# Changing a minibinder against an L7Ae-family protein

The target is a bacterial ribosomal protein L7Ae/L30e/S12e/Gadd45 domain-containing protein.

Target sequence: MSAEDKTSPRESVRPFTPALSPAGGEGGVSPGAGKSVERLFPFVLRTRSLLVGRETLSRSKSKLHFVLITTDISENSRAQILNDFAHYPVVAHYTEADLEKFFGVKGTKVVGFTKSGLAQSIYAELKEHRINKPPASAA

Starting minibinder sequence: SEYEDFVRFLRALARIAERAKRGELSKEEALDEFIREYRRFVSMPFPSERQERLADQLIEDFLNALFEGRFEEFRERLREMLKNQ

Predicted structure:
Amino acid sequence: MSAEDKTSPRESVRPFTPALSPAGGEGGVSPGAGKSVERLFPFVLRTRSLLVGRETLSRSKSKLHFVLITTDISENSRAQILNDFAHYPVVAHYTEADLEKFFGVKGTKVVGFTKSGLAQSIYAELKEHRINKPPASAA
Amino acid sequence: SEYEDFVRFLRALARIAERAKRGELSKEEALDEFIREYRRFVSMPFPSERQERLADQLIEDFLNALFEGRFEEFRERLREMLKNQ
Repeated sequence: MSAEDKTSPRESVRPFTPALSPAGGEGGVSPGAGKSVERLFPFVLRTRSLLVGRETLSRSKSKLHFVLITTDISENSRAQILNDFAHYPVVAHYTEADLEKFFGVKGTKVVGFTKSGLAQSIYAELKEHRINKPPASAA
Repeated sequence: SEYEDFVRFLRALARIAERAKRGELSKEEALDEFIREYRRFVSMPFPSERQERLADQLIEDFLNALFEGRFEEFRERLREMLKNQ
């Protein structure tokens, strides 16, 4: 009867998802764990802060704050991304399955976050997982 | 009703923004309160496509105001929206 309630104190991966939103369950977004960066991910889609796929990122470099690649990306693709986006922070922390869980994107190993206060907050929490040393940006 | 829930959400955002403007809430505290109100609001049946688009815009505006510290502009915009409800 209150089983949904027991598992419900959590952020949905999709804003405005009904109460039967996914079993990713409680785990992603408990108010008691409210400082985890993943609590911000449902809002990334609603603010249109996510760019999906290498070609989209390449066309949108002027809007790009940082790049996120999956830990299960191939070594060749990883090397290509690091070369193509050498001037941007590149973070590796999540799997492809995690990106599907968080953002609803399928078959995706590369995403980017557009310049915004939200992206700055996300990067601040993820920068310890950065895998490159971009030069200091002109600010 | 769905209108009552939508208005309740707008008023909750107005209160969070006012308290944040007054320095009564830190950025982290304001975000936590927003997340709680947002989860309550989105756990309800979807009211309409128009209200969904308005809610999406409000959420984007609130988060931008929160992370940029521009709550006064958000409060003015929200006041206008509540007047039209």

All structures and outcomes here come from computation, not from experiment.

## Glu28Leu, Tyr38Trp and Phe46Tyr

The starting design is the first incumbent, the design to beat. On its helix 2, Glu28 forms a salt bridge with target Arg39, while Tyr38 rests against target Phe43 and Arg46 and hydrogen-bonds to the latter. Its loop residue Phe46 has no steady contact. Is a mutant with Glu28Leu, Tyr38Trp and Phe46Tyr predicted to bind less or more avidly?

Less avidly, so the incumbent stays. The mutant cannot be placed reliably on the target. The lost charge or the bulkier tryptophan may be responsible, but the three changes cannot be separated.

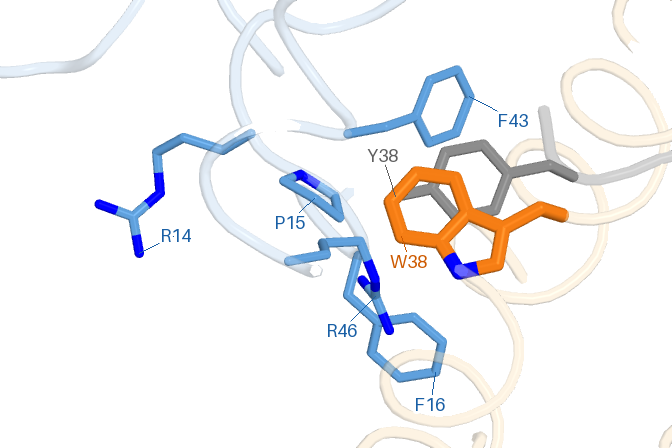
Tyr38Trp is overlaid on the earlier pose, with the old side chain gray, the new one orange and target residues, including Phe16, Phe43 and Arg46, blue. These views use one predicted model apiece and draw its polar contacts as dashes; only those that persist from model to model count as bonds in the text.

## Leu63Phe

Leu63, on binder helix 3, lies against target Phe43. Would you keep or drop the Leu63Phe mutant?

Keep it; predicted binding improves greatly, and it becomes the incumbent. The ring reaches target Leu40, Phe43, Gly117 and Leu118, probably filling a hydrophobic hollow that leucine leaves partly empty. As the pose shifts, binder Glu52 gains a salt bridge with target Arg46, binder Tyr38 stops packing against that arginine, and binder Phe67 trades target Ser121 for Gln120.

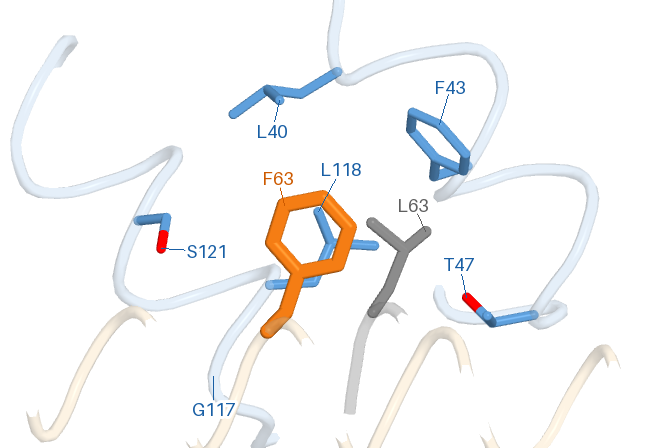
Leu63Phe is shown among target Leu40, Phe43, Gly117 and Leu118.

## Asp32Ser, Phe34Val and Phe46Ala

On binder helix 2, Asp32 forms a salt bridge with target Lys35, and Phe34 meets target Phe43. In the binder's loop, Phe46 grazes target Arg46. With Asp32Ser, Phe34Val and Phe46Ala, would predicted binding remain the same?

No, it would fall sharply, and the mutant is dropped. No dependable pose emerges. Shrinking a partner of target Phe43 is a plausible cause, though either other change could contribute.

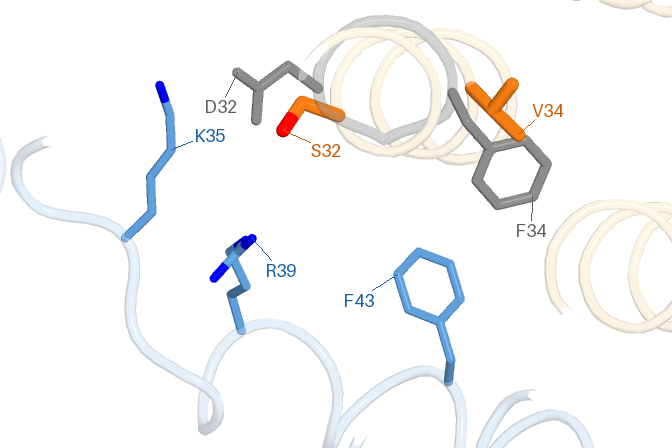
Asp32Ser and Phe34Val are overlaid on the earlier pose near target Lys35, Arg39 and Phe43.

## Tyr38Arg

Binder Tyr38 still touches target Phe43 and hydrogen-bonds to target Arg46. If Tyr38Arg were made, would you expect a stronger or weaker binder?

Much weaker in the prediction, so tyrosine stays. The mutant's placement is uncertain, but the change probably both removes aromatic packing and brings a positive charge close to target Arg46.

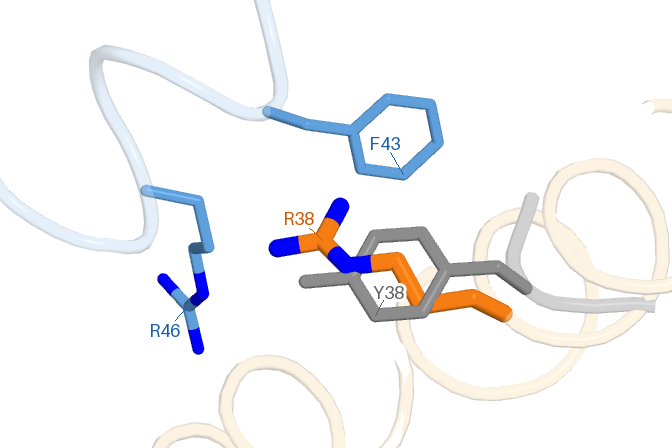
Tyr38Arg is overlaid on the earlier pose beside target Phe43 and Arg46.

## Phe67Asn

Phe67, on binder helix 3, leans on target Gln120. Is the Phe67Asn mutant predicted to bind less or more avidly than the incumbent?

More avidly, and it takes over as the incumbent. Asparagine fits against target Gly117 and Gln120 and hydrogen-bonds to target Ser121 and the Gly117 backbone. This site seems to suit a short amide that can pair with its polar groups. Binder Val42 also gains contact with target Phe16, and binder Phe63 with target Ser121.

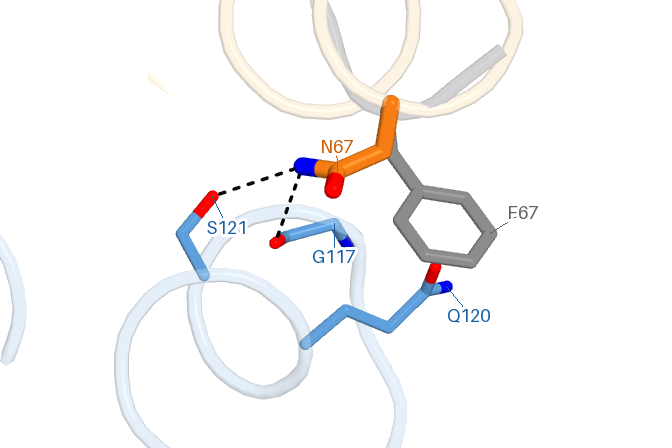
Phe67Asn is shown by target Gly117, Gln120 and Ser121, with the old binder laid onto the new pose.

## Arg39His

The binder's own Arg39, on helix 2, lies against target Phe16. Would you keep or drop the Arg39His mutant?

Either way; predicted binding hardly moves, and the incumbent stays. The pose shifts, and histidine only brushes target Leu20. The arginine's contact with target Phe16 therefore appears dispensable.

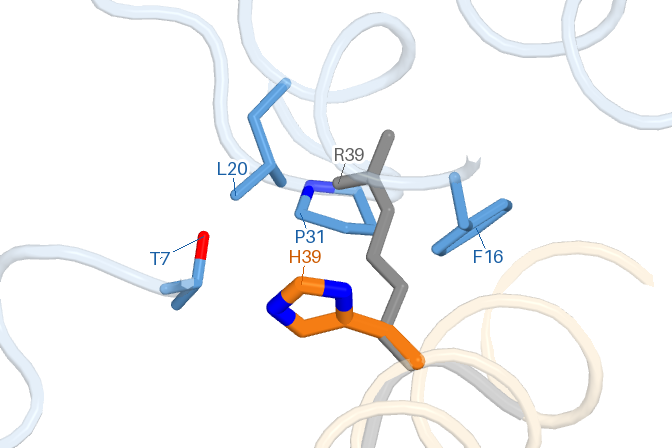
Arg39His is shown near target Phe16 and Leu20, with the old binder laid onto the new pose.

## Phe63Ile

Binder Phe63 now touches target Leu40, Phe43, Gly117, Leu118 and Ser121. If Phe63Ile were the only difference, would predicted binding remain the same?

No, it would decrease, so phenylalanine stays. Isoleucine reaches only target Gly117 and Leu118, and in the shifted pose binder Asn64 loses its hydrogen bond to the Gly117 backbone. New salt bridges from binder Glu28 and Asp32 to target Arg39 do not compensate. Hydrophobicity without the ring's reach seems insufficient.

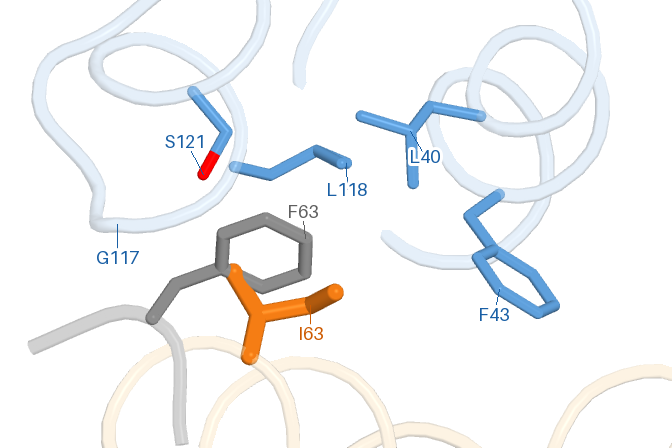
Phe63Ile is shown among target Leu40, Phe43, Gly117, Leu118 and Ser121.

## Glu60Gln

Glu60, on binder helix 3, rests on target Thr47. Would you expect Glu60Gln to give a stronger or weaker binder?

Neither; predicted binding is comparable, and the incumbent stays. Glutamine keeps the same contact despite a shift in pose, suggesting that this uncharged target residue does not need a charged partner.

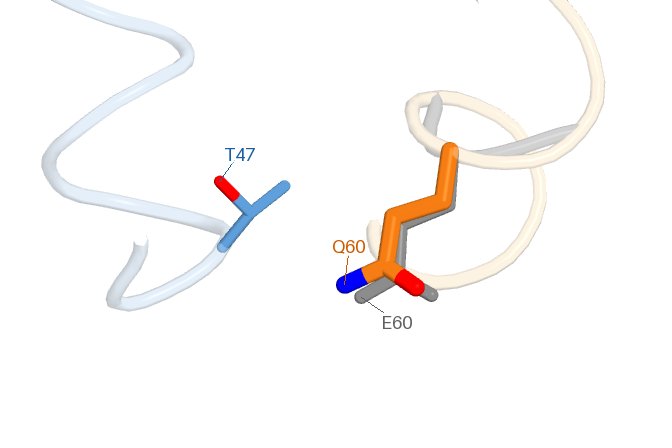
Glu60Gln is shown beside target Thr47, with the old binder laid onto the new pose.

## Asp56Arg

Asp56, on binder helix 3, sits against target Arg46 and forms a salt bridge with it. Is the Asp56Arg mutant predicted to bind less or more avidly?

About equally avidly, so the change is not adopted. The new arginine lies against target Thr47 and Arg48, close to the latter's like charge. Meanwhile, binder Glu52 moves its salt bridge from target Arg46 to Arg48, which may offset the charge reversal.

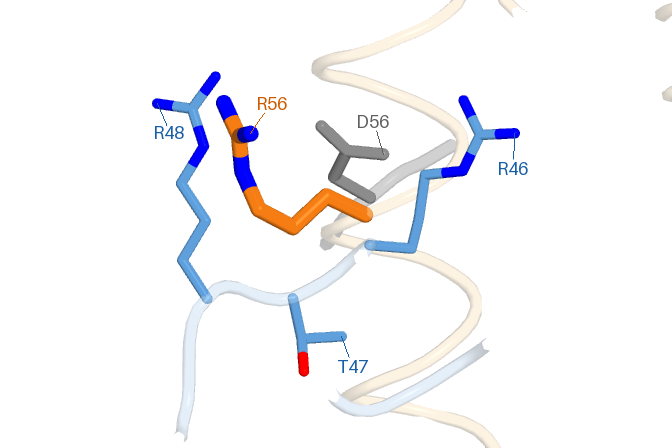
Asp56Arg is shown with target Arg46, Thr47 and Arg48.

## Asp32Glu, Phe34Asn and Ile59Phe

Binder Asp32 now skims target Arg39, and binder Phe34 meets target Phe43. Ile59, on binder helix 3, contacts target Phe43, Arg46 and Thr47. Would you keep or drop a mutant with Asp32Glu, Phe34Asn and Ile59Phe?

Drop it; predicted binding suffers badly. No trustworthy model of the complex results. A polar residue at binder position 34 and a bulkier one at 59 could each disturb the fit around target Phe43, but neither is tested alone.

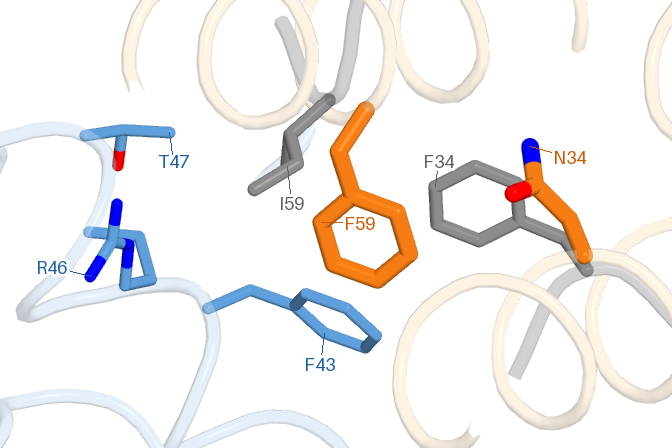
Ile59Phe and Phe34Asn are overlaid on the earlier pose near target Phe43, Arg46 and Thr47.

## Phe63Gln

The ring of binder Phe63 spans from target Leu40 and Phe43 to Gly117, Leu118 and Ser121. With Phe63Gln alone, would predicted binding remain the same?

No, it would drop steeply, and the incumbent stays. In a shifted pose, glutamine touches target Leu118 and hydrogen-bonds to target Ser121, while binder Asn67 loses target Gln120. The new bond apparently cannot replace broad nonpolar packing.

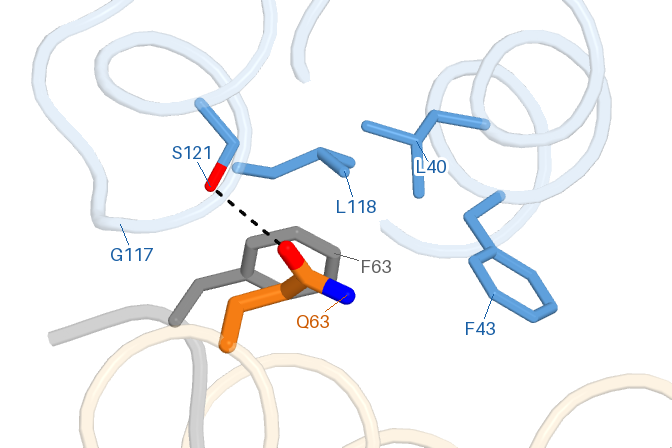
Phe63Gln is shown among target Leu40, Phe43, Leu118 and Ser121.

## Phe34Lys, Ile35Lys and Arg39Leu

On binder helix 2, Phe34 contacts target Phe43, Ile35 contacts target Arg39 and Phe43, and the binder's Arg39 contacts target Phe16. Would you expect Phe34Lys, Ile35Lys and Arg39Leu to give a stronger or weaker binder?

Far weaker, as computed, so the mutant is dropped. Its position on the target is unresolved. The lysines probably bring charge into the nonpolar patch around target Phe43 and near the positive target Arg39, though no single change can be blamed.

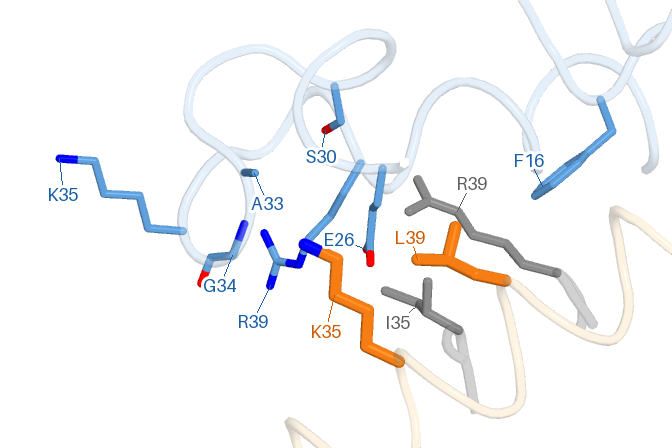
Ile35Lys and Arg39Leu are overlaid on the earlier pose near target Phe16, Lys35 and Arg39.

## Asn67Lys

Binder Asn67 touches target Gly117 and Gln120 and hydrogen-bonds to target Ser121 and the Gly117 backbone. Is the Asn67Lys mutant predicted to bind less or more avidly?

Less avidly, so asparagine stays. The pose shifts, and lysine retains only the contact with target Gln120. Like the earlier phenylalanine, it makes neither hydrogen bond, which supports the idea that the short amide's geometry matters.

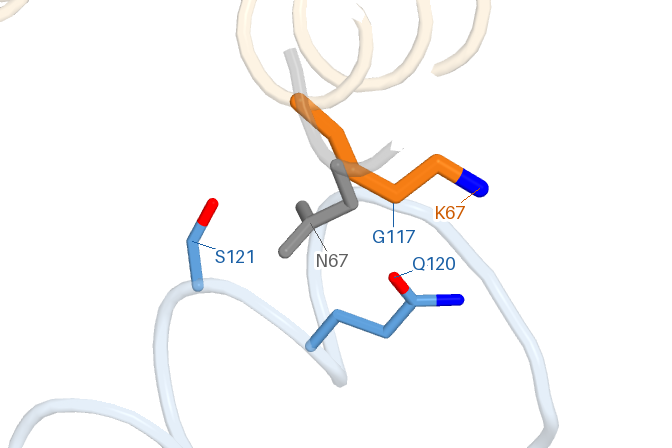
Asn67Lys is shown with target Gly117, Gln120 and Ser121.

## Tyr3Arg, Leu31Ile and Asn64Asp

Tyr3, on binder helix 1, has no lasting contact with the target. Leu31, on binder helix 2, rests against target Leu40, and Asn64, on binder helix 3, hydrogen-bonds to the backbone of target Gly117. Would you keep or drop a mutant with Tyr3Arg, Leu31Ile and Asn64Asp?

Keep it; predicted binding improves, and all three changes enter the incumbent. Binder Arg3 makes no steady contact, Ile31 lightly touches target Arg39, Leu40 and Ser121, and binder Asp64 keeps the backbone bond. Binder Asp32 gains a salt bridge with target Arg39, while binder Glu52 loses its bridge with target Arg46. Aspartate may be a better acceptor for the backbone NH, but the gain cannot be assigned to one change.

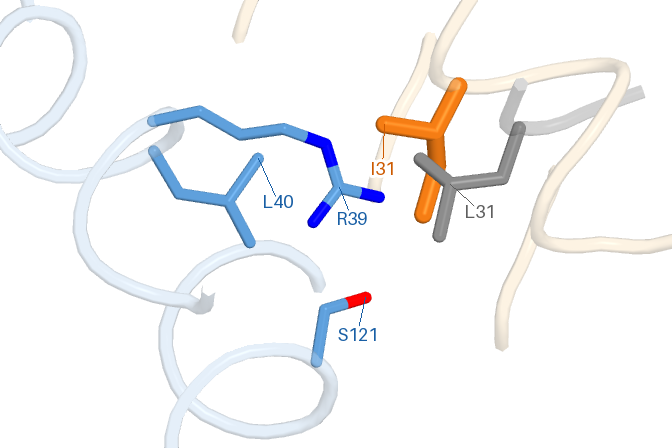
Leu31Ile is shown near target Arg39, Leu40 and Ser121.

## Glu52Leu

Glu52, on binder helix 3, now only grazes target Arg46. If Glu52Leu were the only difference, would predicted binding remain the same?

Yes, about the same, and the incumbent stays. Leucine finds no steady partner. The glutamate's salt bridge comes and goes between designs, so it is probably peripheral.

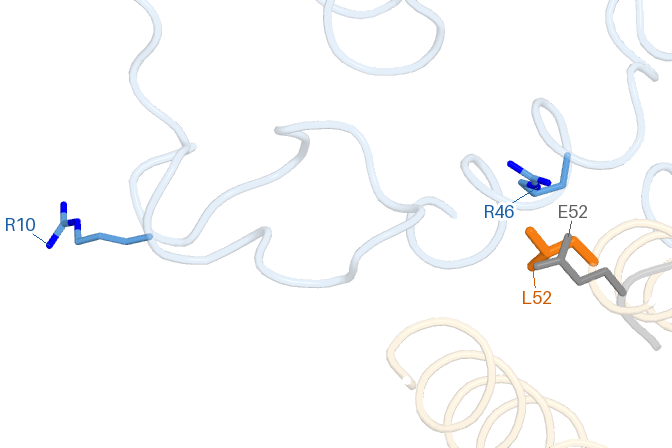
Glu52Leu is shown with target Arg10 and Arg46.

## Ser43Ala

Ser43, on binder helix 2, makes no consistent contact with the target. Would you expect Ser43Ala to give a stronger or weaker binder?

Neither; the prediction is comparable, and serine stays. Alanine does not engage the target either, and its general preference for helices brings no evident benefit.

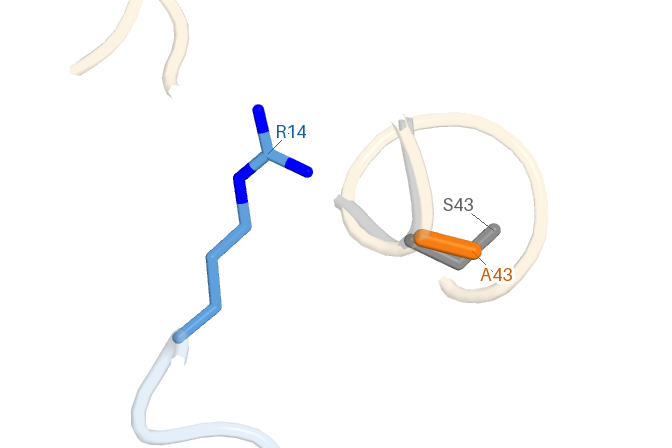
Ser43Ala is shown near target Arg14, with the old binder laid onto the new pose.

## Pro47Thr

Pro47 sits in a binder loop without a regular target partner. Is the Pro47Thr mutant predicted to bind less or more avidly?

About equally avidly, leaving the incumbent in place. Threonine also lacks a partner, and the interface does not seem to depend on proline's rigidity here.

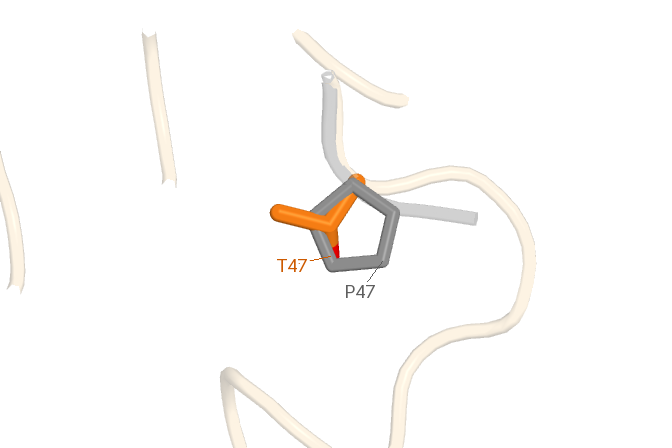
Pro47Thr is shown with the old binder laid onto the new pose and no target residue close enough to draw.

## Glu28Ser, Glu60Gly and Phe71Met

Binder Glu28 lies against target Lys35, near the like charge of target Glu125. Binder Glu60 rests on target Thr47, and Phe71, on binder helix 4, has no steady contact. Would you keep or drop a mutant with Glu28Ser, Glu60Gly and Phe71Met?

Either way; predicted binding is much the same, and the incumbent stays. The serine just brushes target Lys35 and Arg39, the glycine skims target Thr47, and the methionine remains unengaged. The weakened contacts may matter little, or relief of charge repulsion may mask their cost.

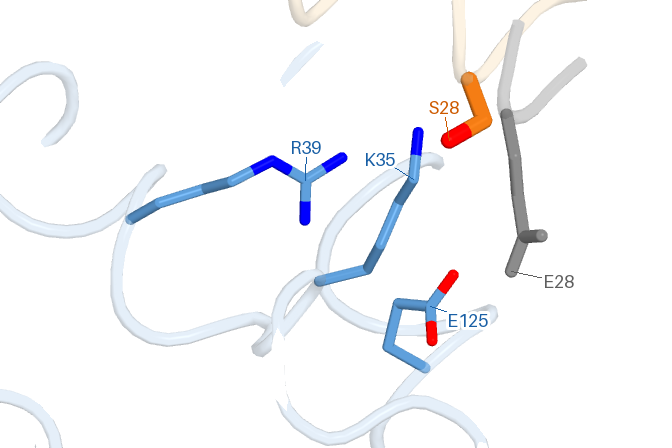
Glu28Ser is shown with target Lys35, Arg39 and Glu125.

## Ile35Val

Binder Ile35 touches target Arg39 and Phe43. With Ile35Val alone, would predicted binding remain the same?

Yes, essentially, so isoleucine stays. Valine loses target Arg39 but keeps Phe43, suggesting that nonpolar contact with the ring is the more useful of the two.

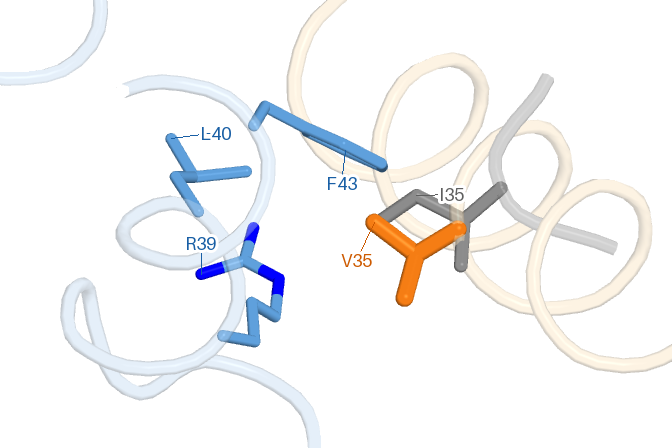
Ile35Val is shown beside target Arg39, Leu40 and Phe43.

## The resulting design and what this target wants

The best design carries Tyr3Arg, Leu31Ile, Leu63Phe, Asn64Asp and Phe67Asn. It is predicted to bind far better than the starting design, and its interface is modelled with confidence.

Final sequence: SEREDFVRFLRALARIAERAKRGELSKEEAIDEFIREYRRFVSMPFPSERQERLADQLIEDFFDALNEGRFEEFRERLREMLKNQ

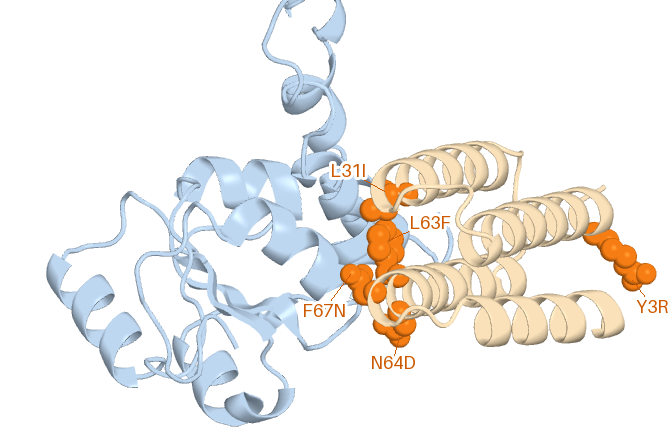
The final complex is shown with the target pale blue, the binder pale orange and the side chains that differ from the start as orange spheres.

The predictions favor a hydrophobic cluster around target Phe43, supplied by Phe34, Ile35, Tyr38, Ile59 and Phe63 on binder helices 2 and 3. The evidence is clearest at position 63, where phenylalanine also reaches target Leu40 and Leu118 and outperforms leucine, isoleucine and glutamine. Binder position 38 strongly favors tyrosine over arginine, and 35 accepts isoleucine or valine. Keeping binder Phe34 and Ile59 looks prudent, although they are changed only in combinations.

Beside this cluster, the predictions favor short polar side chains. Binder Asn67 hydrogen-bonds to target Gly117 and Ser121, and binder Asp64, whose own contribution is not isolated, also bonds to the Gly117 backbone. Charges at binder positions 39, 52, 56 and 60 appear individually replaceable.

The changes to avoid, by these predictions, are removing the binder's aromatic rings around target Phe43, putting polar or charged side chains in their place, and replacing binder Asn67 with a large residue that cannot make its hydrogen bonds.